The target was a DUF3486 family protein from Stenotrophomonas, possibly a single domain of it: MTTLPPAVLAEVQERLRNNGYSQSVEISQWLAELGFSISKTTVNDYSQQLRTLDAEDGDIIATMMQRRRKSGALSSSKIGLLIELGQLRVREHQILTQLANLEQAGE

The starting design was an 89-residue helical minibinder: SSLEEKELESLKEQLEEFFDILGDEPLSEKEAKVFKRFIRNWTSGRLNLILAFKKAKKGKVSLEYILEHYNYYSNEMQKDIDEMKKLKQ

Here is the predicted structure of the unmutated complex.
């Protein structure tokens, strides 16, 4: 996987995220059509690593920020909470949109 | 290595800038999409750099290859930062 050009690898990542981290055979075949010999097993191993990091992104970011902070001015717990708050604001938007739609439809 | 630290440090600085811009108000639909894409670019960039540094320690990839992948993700994250700045104005 690290032998692929950045743009090709980014397309692999996009396809994996869109298909639920599956279809390693189809991605391997697509890579072969582009001239890259990557086995379905190698694509699947990469897929599982990507899935794991996508699931851990909040905790990983908070941990990395804590290692950079040497004073108490900003803590890794603050950065982790900010990430979680951002995700909650995304959900808040979804809920507010649903409420607005119900008001318009008379539901 | 210290090179390994510098590329990851640079991406973390872009992460900090993005959260500074994000603010504390409810996100619009477009802002939520940019937020999700930014976090995915961050995760993808970390994975690729970690794997590339592992292979570089074994002499299997060059520094030029590592910098190529870093520049790609740094550019994508900068696009997300710039887009969030526009949405917040």
């Amino acid at each position: 996987m690290t032998t692929l050009p950045p743009a090709v690898l980014a397309e692999v990542q996009e396809r994996l995220r869109n298909n639920g981290y599956s279809q390693s055979v189809e991605i391997s075949q697509w890579l072969a059509e582009l001239g890259f010999s990557i086995s379905k097993t190698t694509v699947n191993d990469y897929s599982q690593q990507l899935r794991t990091l996508d699931a851990e992104d909040g905790d990983i970011i908070a941990t990395m920020m804590q290692r950079r902070r040497k004073s108490g001015a900003l803590s890794s717990s603050k950065i982790g909470l900010l990430i979680e708050l951002g995700q909650l604001r995304v959900r808040e938007h979804q809920i507010l949109t649903q409420l607005a739609n119900l008001e318009q439809a008379g539901e | 290595s210290s090179l390994e630290e510098k590329e990851l440090e640079s991406l973390k600085e872009q992460l900090e800038e993005f959260f500074d811009i994000l603010g504390d108000e409810p996100l619009s639909e477009k802002e939520a999409k940019v937020f999700k894409r930014f976090i995915r670019n961050w995760t993808s960039g970390r994975l690729n750099l970690i794997l590339a540094f592992k292979k570089a320690k074994k002499g299997k990839v060059s520094l030029e290859y590592i910098l190529e992948h870093y520049n790609y993700y740094s550019n994508e994250m900068q696009k997300d930062i710039d887009e969030m700045k526009k949405l917040k104005q």

All structures and effects described here are computational predictions, untested by experiment.

The binder's second helix lay across the target, with Thr43 against target Leu53 and Asp54, and Leu47 among target Tyr46, Gln49, Leu50 and Leu53. Binder Ser44 and Asn48 hydrogen-bonded to target Gln13. The third helix covered the target's N-terminus, and the loop after the first helix reached target Arg89. Each mutation was made on the best design so far, called the template.

Aspartate in place of binder Ser44 was predicted to weaken binding. The serine had hydrogen-bonded to target Gln13 and Arg17, and the variant could not be placed reliably. A carboxylate might seem a good partner for arginine, but the site may have been too tight for a larger, charged group.

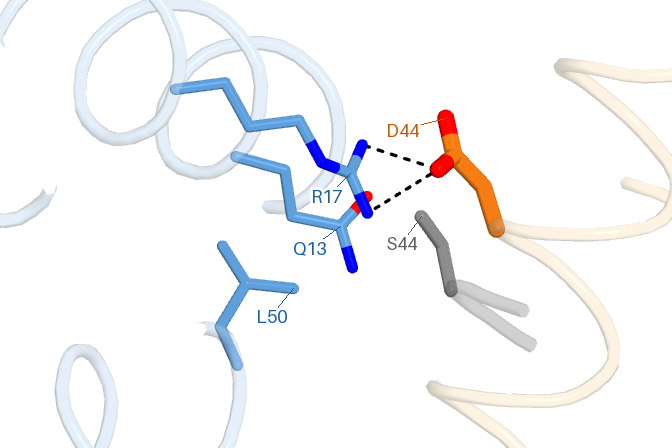
Aspartate in place of Ser44 near target Gln13, Arg17 and Leu50, with the old side chain gray, the new one orange and target residues blue. Each close-up shows one of several predicted models, with close polar atoms joined by dashes; the description keeps to bonds found in a majority of the models.

Arginine in place of Glu9, in the binder's first helix, left predicted affinity about the same. Neither residue made lasting contact with the target. The binder shifted and its Phe35 met target Met64, but the template was kept.

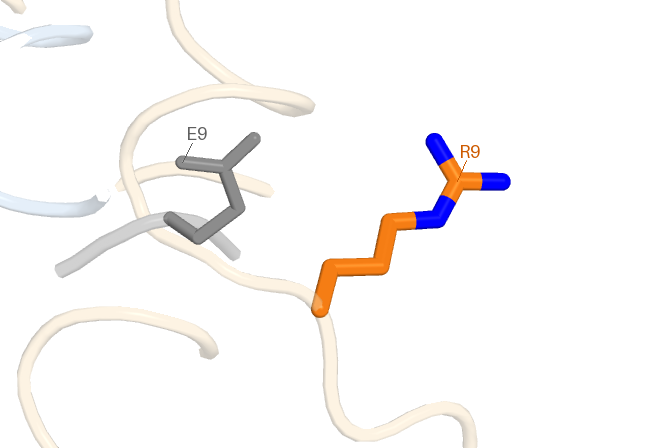
Arginine in place of Glu9, with the old binder laid onto the new pose and no target residue close enough to draw.

Asparagine in place of binder Thr43 was computed to be unfavorable. Threonine had rested against target Leu53 and Asp54, whereas the variant's position was uncertain. A more polar amide, lacking threonine's methyl group, probably suited the leucine less well.

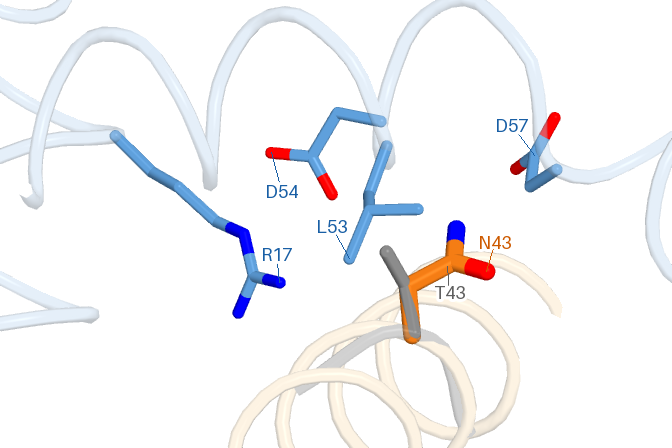
Asparagine in place of Thr43, laid onto the earlier pose, with target Arg17, Leu53, Asp54 and Asp57.

With glutamate in place of Tyr65 and valine in place of Glu68, both in the binder's third helix, predicted affinity increased greatly. The tyrosine had lain against target Thr2 and Thr3 and hydrogen-bonded to the backbone from Thr2 to Leu4. Glutamate hydrogen-bonded to Thr2 and the Thr3 backbone. Valine kept the contact with target Pro6, plausibly offering that ring a better nonpolar partner. However, the binder adopted a different pose, and neither mutation could be credited alone. This design became the template.

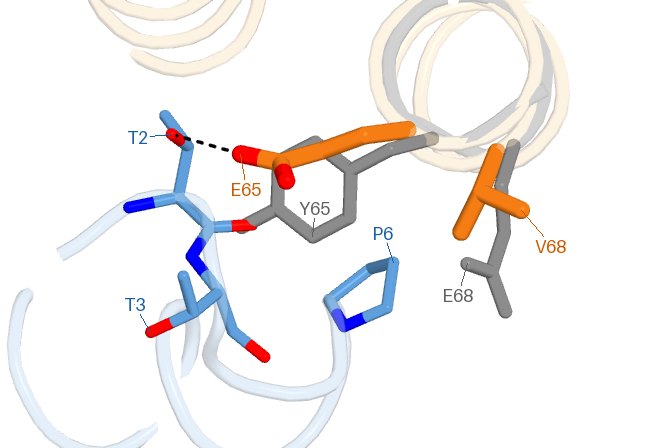
Glutamate in place of Tyr65 and valine in place of Glu68, with the old binder laid onto the new pose, beside target Thr2, Thr3 and Pro6.

Tyrosine in place of binder Arg46 was predicted to weaken binding sharply. In the template, this second-helix arginine formed a salt bridge with target Asp57 and leaned on His93. The variant had no dependable placement, probably because a neutral, rigid ring could not replace the charge pair.

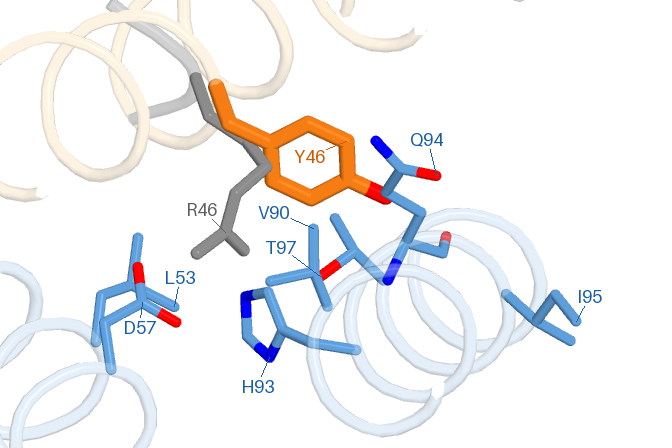
Tyrosine in place of Arg46, laid onto the earlier pose, with target residues including Leu53, Asp57 and His93.

Glycine in place of binder Ser44 was computed to be favorable. The serine's hydrogen bonds to target Gln13 and Arg17 gave way to a backbone hydrogen bond to Gln13. Binder Leu27, Glu29 and Lys36 also lost touch with target Met64, Arg68 and Ile61, respectively. Together with the aspartate result, this suggested that a close approach mattered more here than side-chain bonding. The glycine was carried into the template.

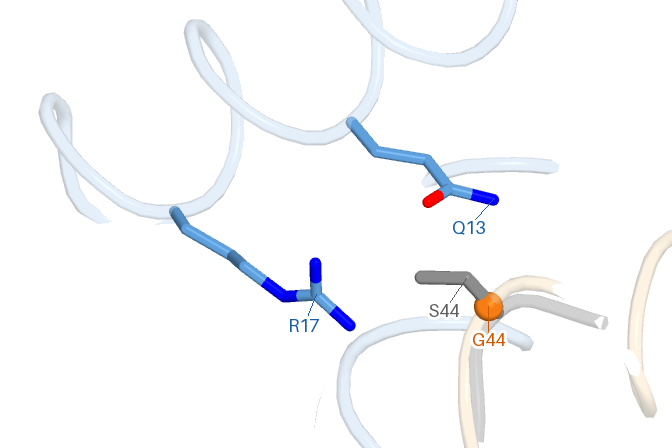
Glycine in place of Ser44, beside target Gln13 and Arg17.

Lysine in place of Arg40, in the binder's second helix, made little difference to predicted affinity. Arginine had lain against target Arg17 despite their like charges, hydrogen-bonding to it through the backbone. Lysine kept both the packing and the bond. The pose shifted, binder Glu65 lost its bond to the target Thr3 backbone, and the template stood.

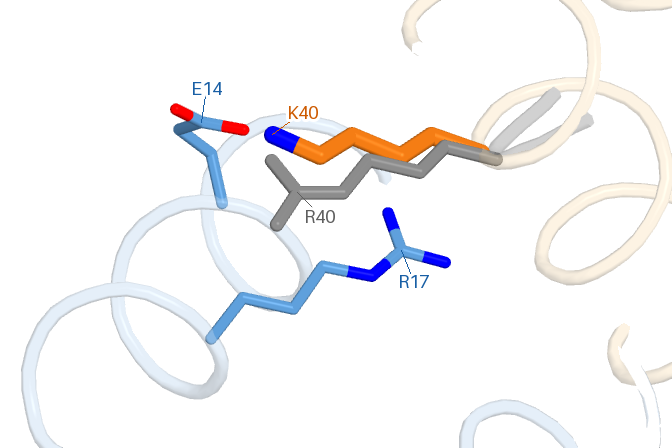
Lysine in place of Arg40, with the old binder laid onto the new pose, near target Glu14 and Arg17.

Tyrosine in place of binder Arg40 was computed to be roughly neutral. It preserved the backbone bond and packing with target Arg17 and also reached Asp54, while binder Glu65 again lost its bond to Thr3. Removing the positive charge brought no net gain, so arginine stayed.

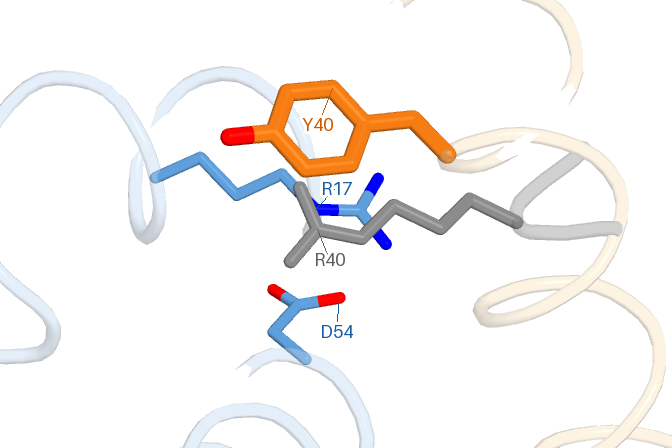
Tyrosine in place of Arg40, beside target Arg17 and Asp54.

Glutamate in place of binder Arg40, combined with leucine in place of binder Tyr72, decreased predicted affinity greatly. Glutamate touched target Arg17 but lacked the backbone bond. The third-helix tyrosine had covered target Pro6, Ala7 and Ala10, and leucine held none of them steadily. As the pose shifted, binder Trp42 and Arg46 gained contacts with target Asp57 and Leu53. Meanwhile, binder Phe35, Leu47 and Glu65 lost their contacts with target Ile61 and Leu53 and the hydrogen bond to Thr2, respectively. Losing the broad aromatic cover was a plausible cause, although the mutations were not separated.

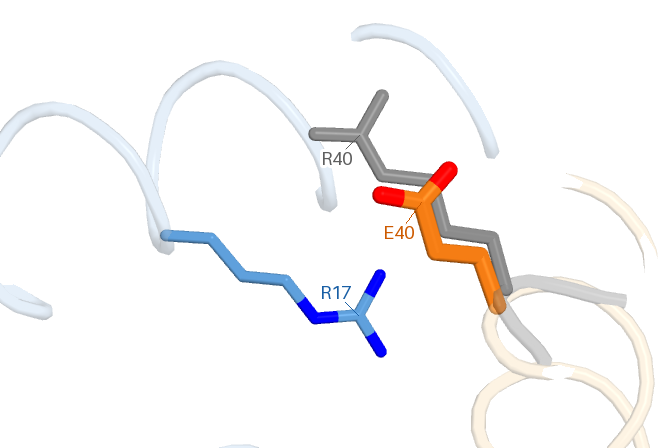
Glutamate in place of Arg40, with the old binder laid onto the new pose, beside target Arg17.

Predicted affinity held about steady with histidine in place of Tyr73, in the binder's third helix. Tyrosine had hydrogen-bonded to target Gln13, which the shorter histidine only grazed. That bond appeared dispensable, but the template was unchanged.

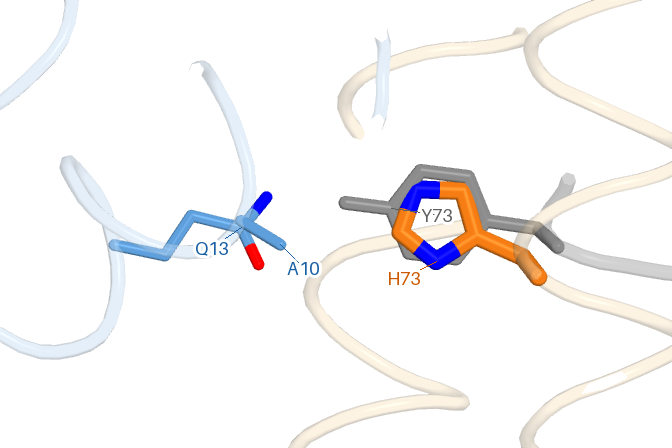
Histidine in place of Tyr73, near target Ala10 and Gln13.

Leucine in place of Phe19, in the binder's first helix, was predicted to strengthen binding. Phenylalanine had contacted target Met64 and Ile79, whereas leucine settled against Met64, Met65 and Arg68. In the shifted pose, binder Leu15 also met Met64, binder Asp20 formed a salt bridge with Arg68, and binder Trp42 reached target Asp57. The smaller side chain may have let the helix seat more snugly against the methionines. This design became the template.

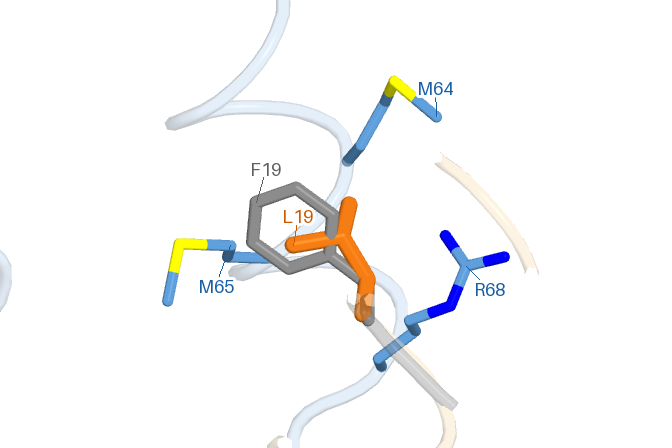
Leucine in place of Phe19, with the old binder laid onto the new pose, beside target Met64, Met65 and Arg68.

Lysine in place of binder Asn48 was computed to be strongly unfavorable. Asparagine had sat against target Leu9 and hydrogen-bonded to Gln13 and Tyr46, and with lysine no trustworthy arrangement emerged. A compact amide can both donate and accept hydrogen bonds, a role that a long, charged side chain probably could not fill.

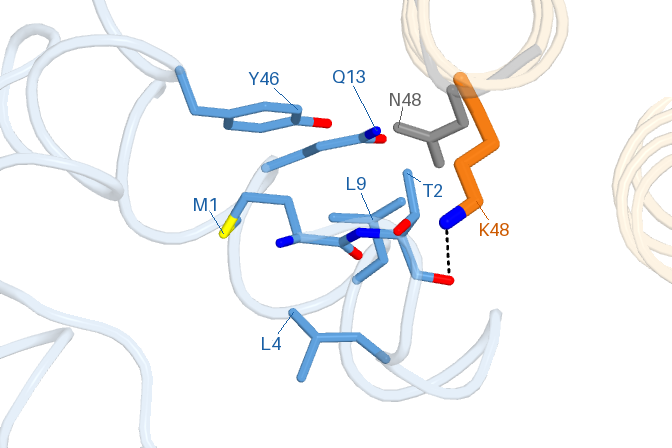
Lysine in place of Asn48, with target residues including Leu9, Gln13 and Tyr46.

Isoleucine in place of binder Leu47 left predicted affinity essentially unchanged. It contacted target Tyr46, Gln49, Leu50 and Leu53 just as leucine had, suggesting that this largely nonpolar patch tolerated different branching. Leucine was retained.

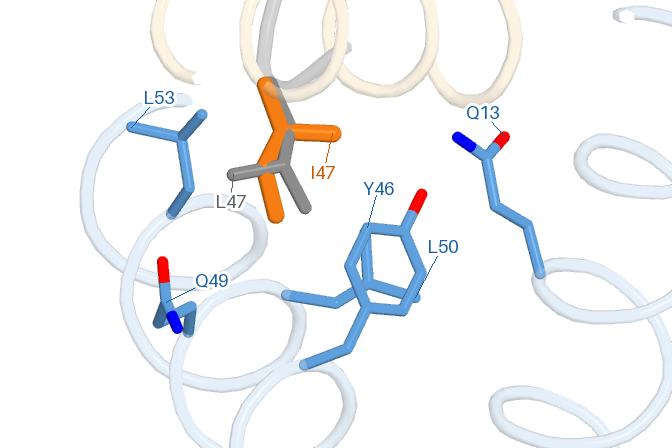
Isoleucine in place of Leu47, among target Gln13, Tyr46, Gln49, Leu50 and Leu53.

Glutamate in place of Lys55, in the binder's second helix, had no clear effect on predicted affinity and was not adopted. Both residues merely brushed target Thr2, so the charge reversal probably lay too far toward the rim to matter.

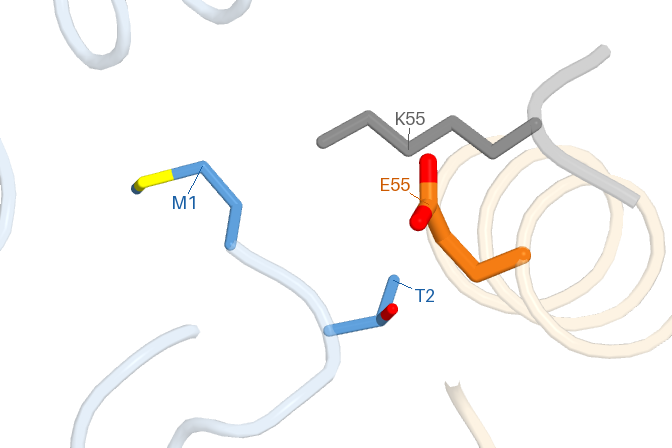
Glutamate in place of Lys55, near target Met1 and Thr2.

Methionine in place of binder Leu47 was predicted neither to strengthen nor to weaken binding appreciably. It too lay against target Tyr46, Gln49, Leu50 and Leu53. Hydrophobic bulk seemed to count for more than exact shape, and the template kept leucine.

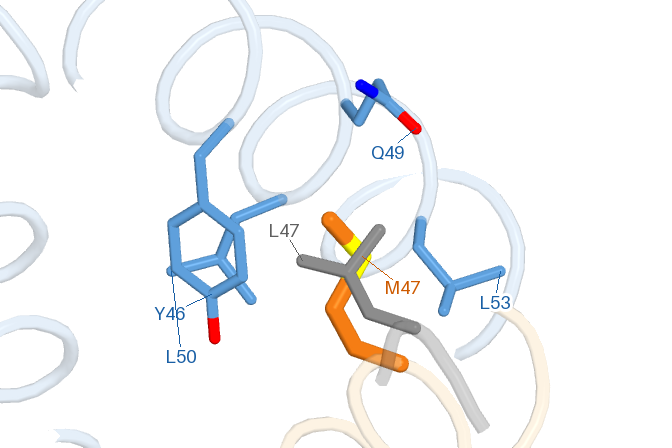
Methionine in place of Leu47, among target Tyr46, Gln49, Leu50 and Leu53.

With glutamine in place of binder Arg40, predicted affinity stayed much as before, and so did the template. Glutamine maintained the packing and backbone bond with target Arg17. Like lysine and tyrosine, it suggested that this contact did not depend on a particular side chain.

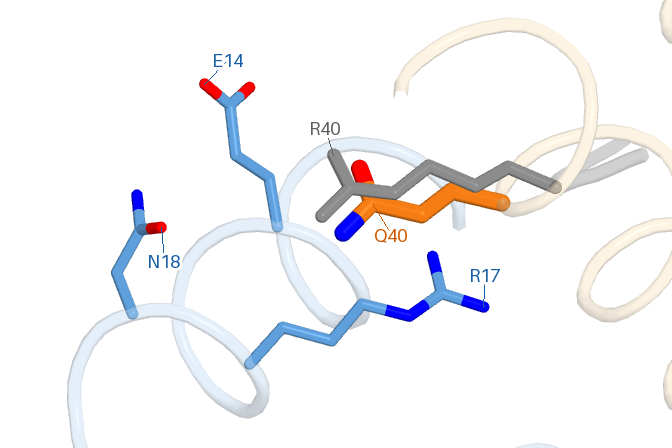
Glutamine in place of Arg40, near target Glu14, Arg17 and Asn18.

The best design overall carried Leu19, Gly44, Glu65 and Val68, and was predicted to bind far more strongly than the starting design, with a confidently modelled interface: SSLEEKELESLKEQLEEFLDILGDEPLSEKEAKVFKRFIRNWTGGRLNLILAFKKAKKGKVSLEEILVHYNYYSNEMQKDIDEMKKLKQ

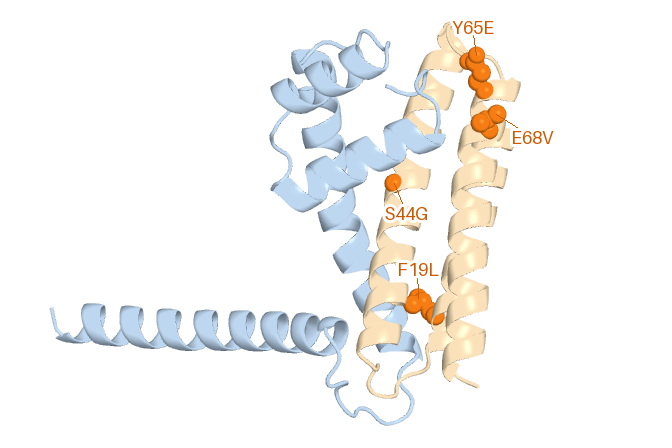
The final complex, with the target pale blue, the binder pale orange and the side chains that differ from the start as orange spheres.

Against this target, the predictions favored a binder whose second helix carried the center of the interface. It needed threonine rather than asparagine at position 43 beside target Leu53, glycine at 44 facing Gln13, and arginine at 46 to pair with Asp57. Position 47 suited a medium-sized hydrophobic residue, and 48 a compact amide bonding to target Gln13 and Tyr46. On one flank, the predictions favored leucine at 19 against target Met64 and Met65, supported by binder Leu15 and by the salt bridge from binder Asp20 to target Arg68. On the other, they favored Glu65 and Val68 as a pair, although Glu65 made no steady contact in the final complex, and probably the ring of Tyr72 over target Pro6, Ala7 and Ala10.

Binder positions 9, 55 and 73 tolerated the substitutions tried, and position 40 accepted lysine, tyrosine or glutamine. The predictions argued against aspartate at 44, lysine at 48, giving up the charge pair at 46, and combining glutamate at 40 with leucine at 72.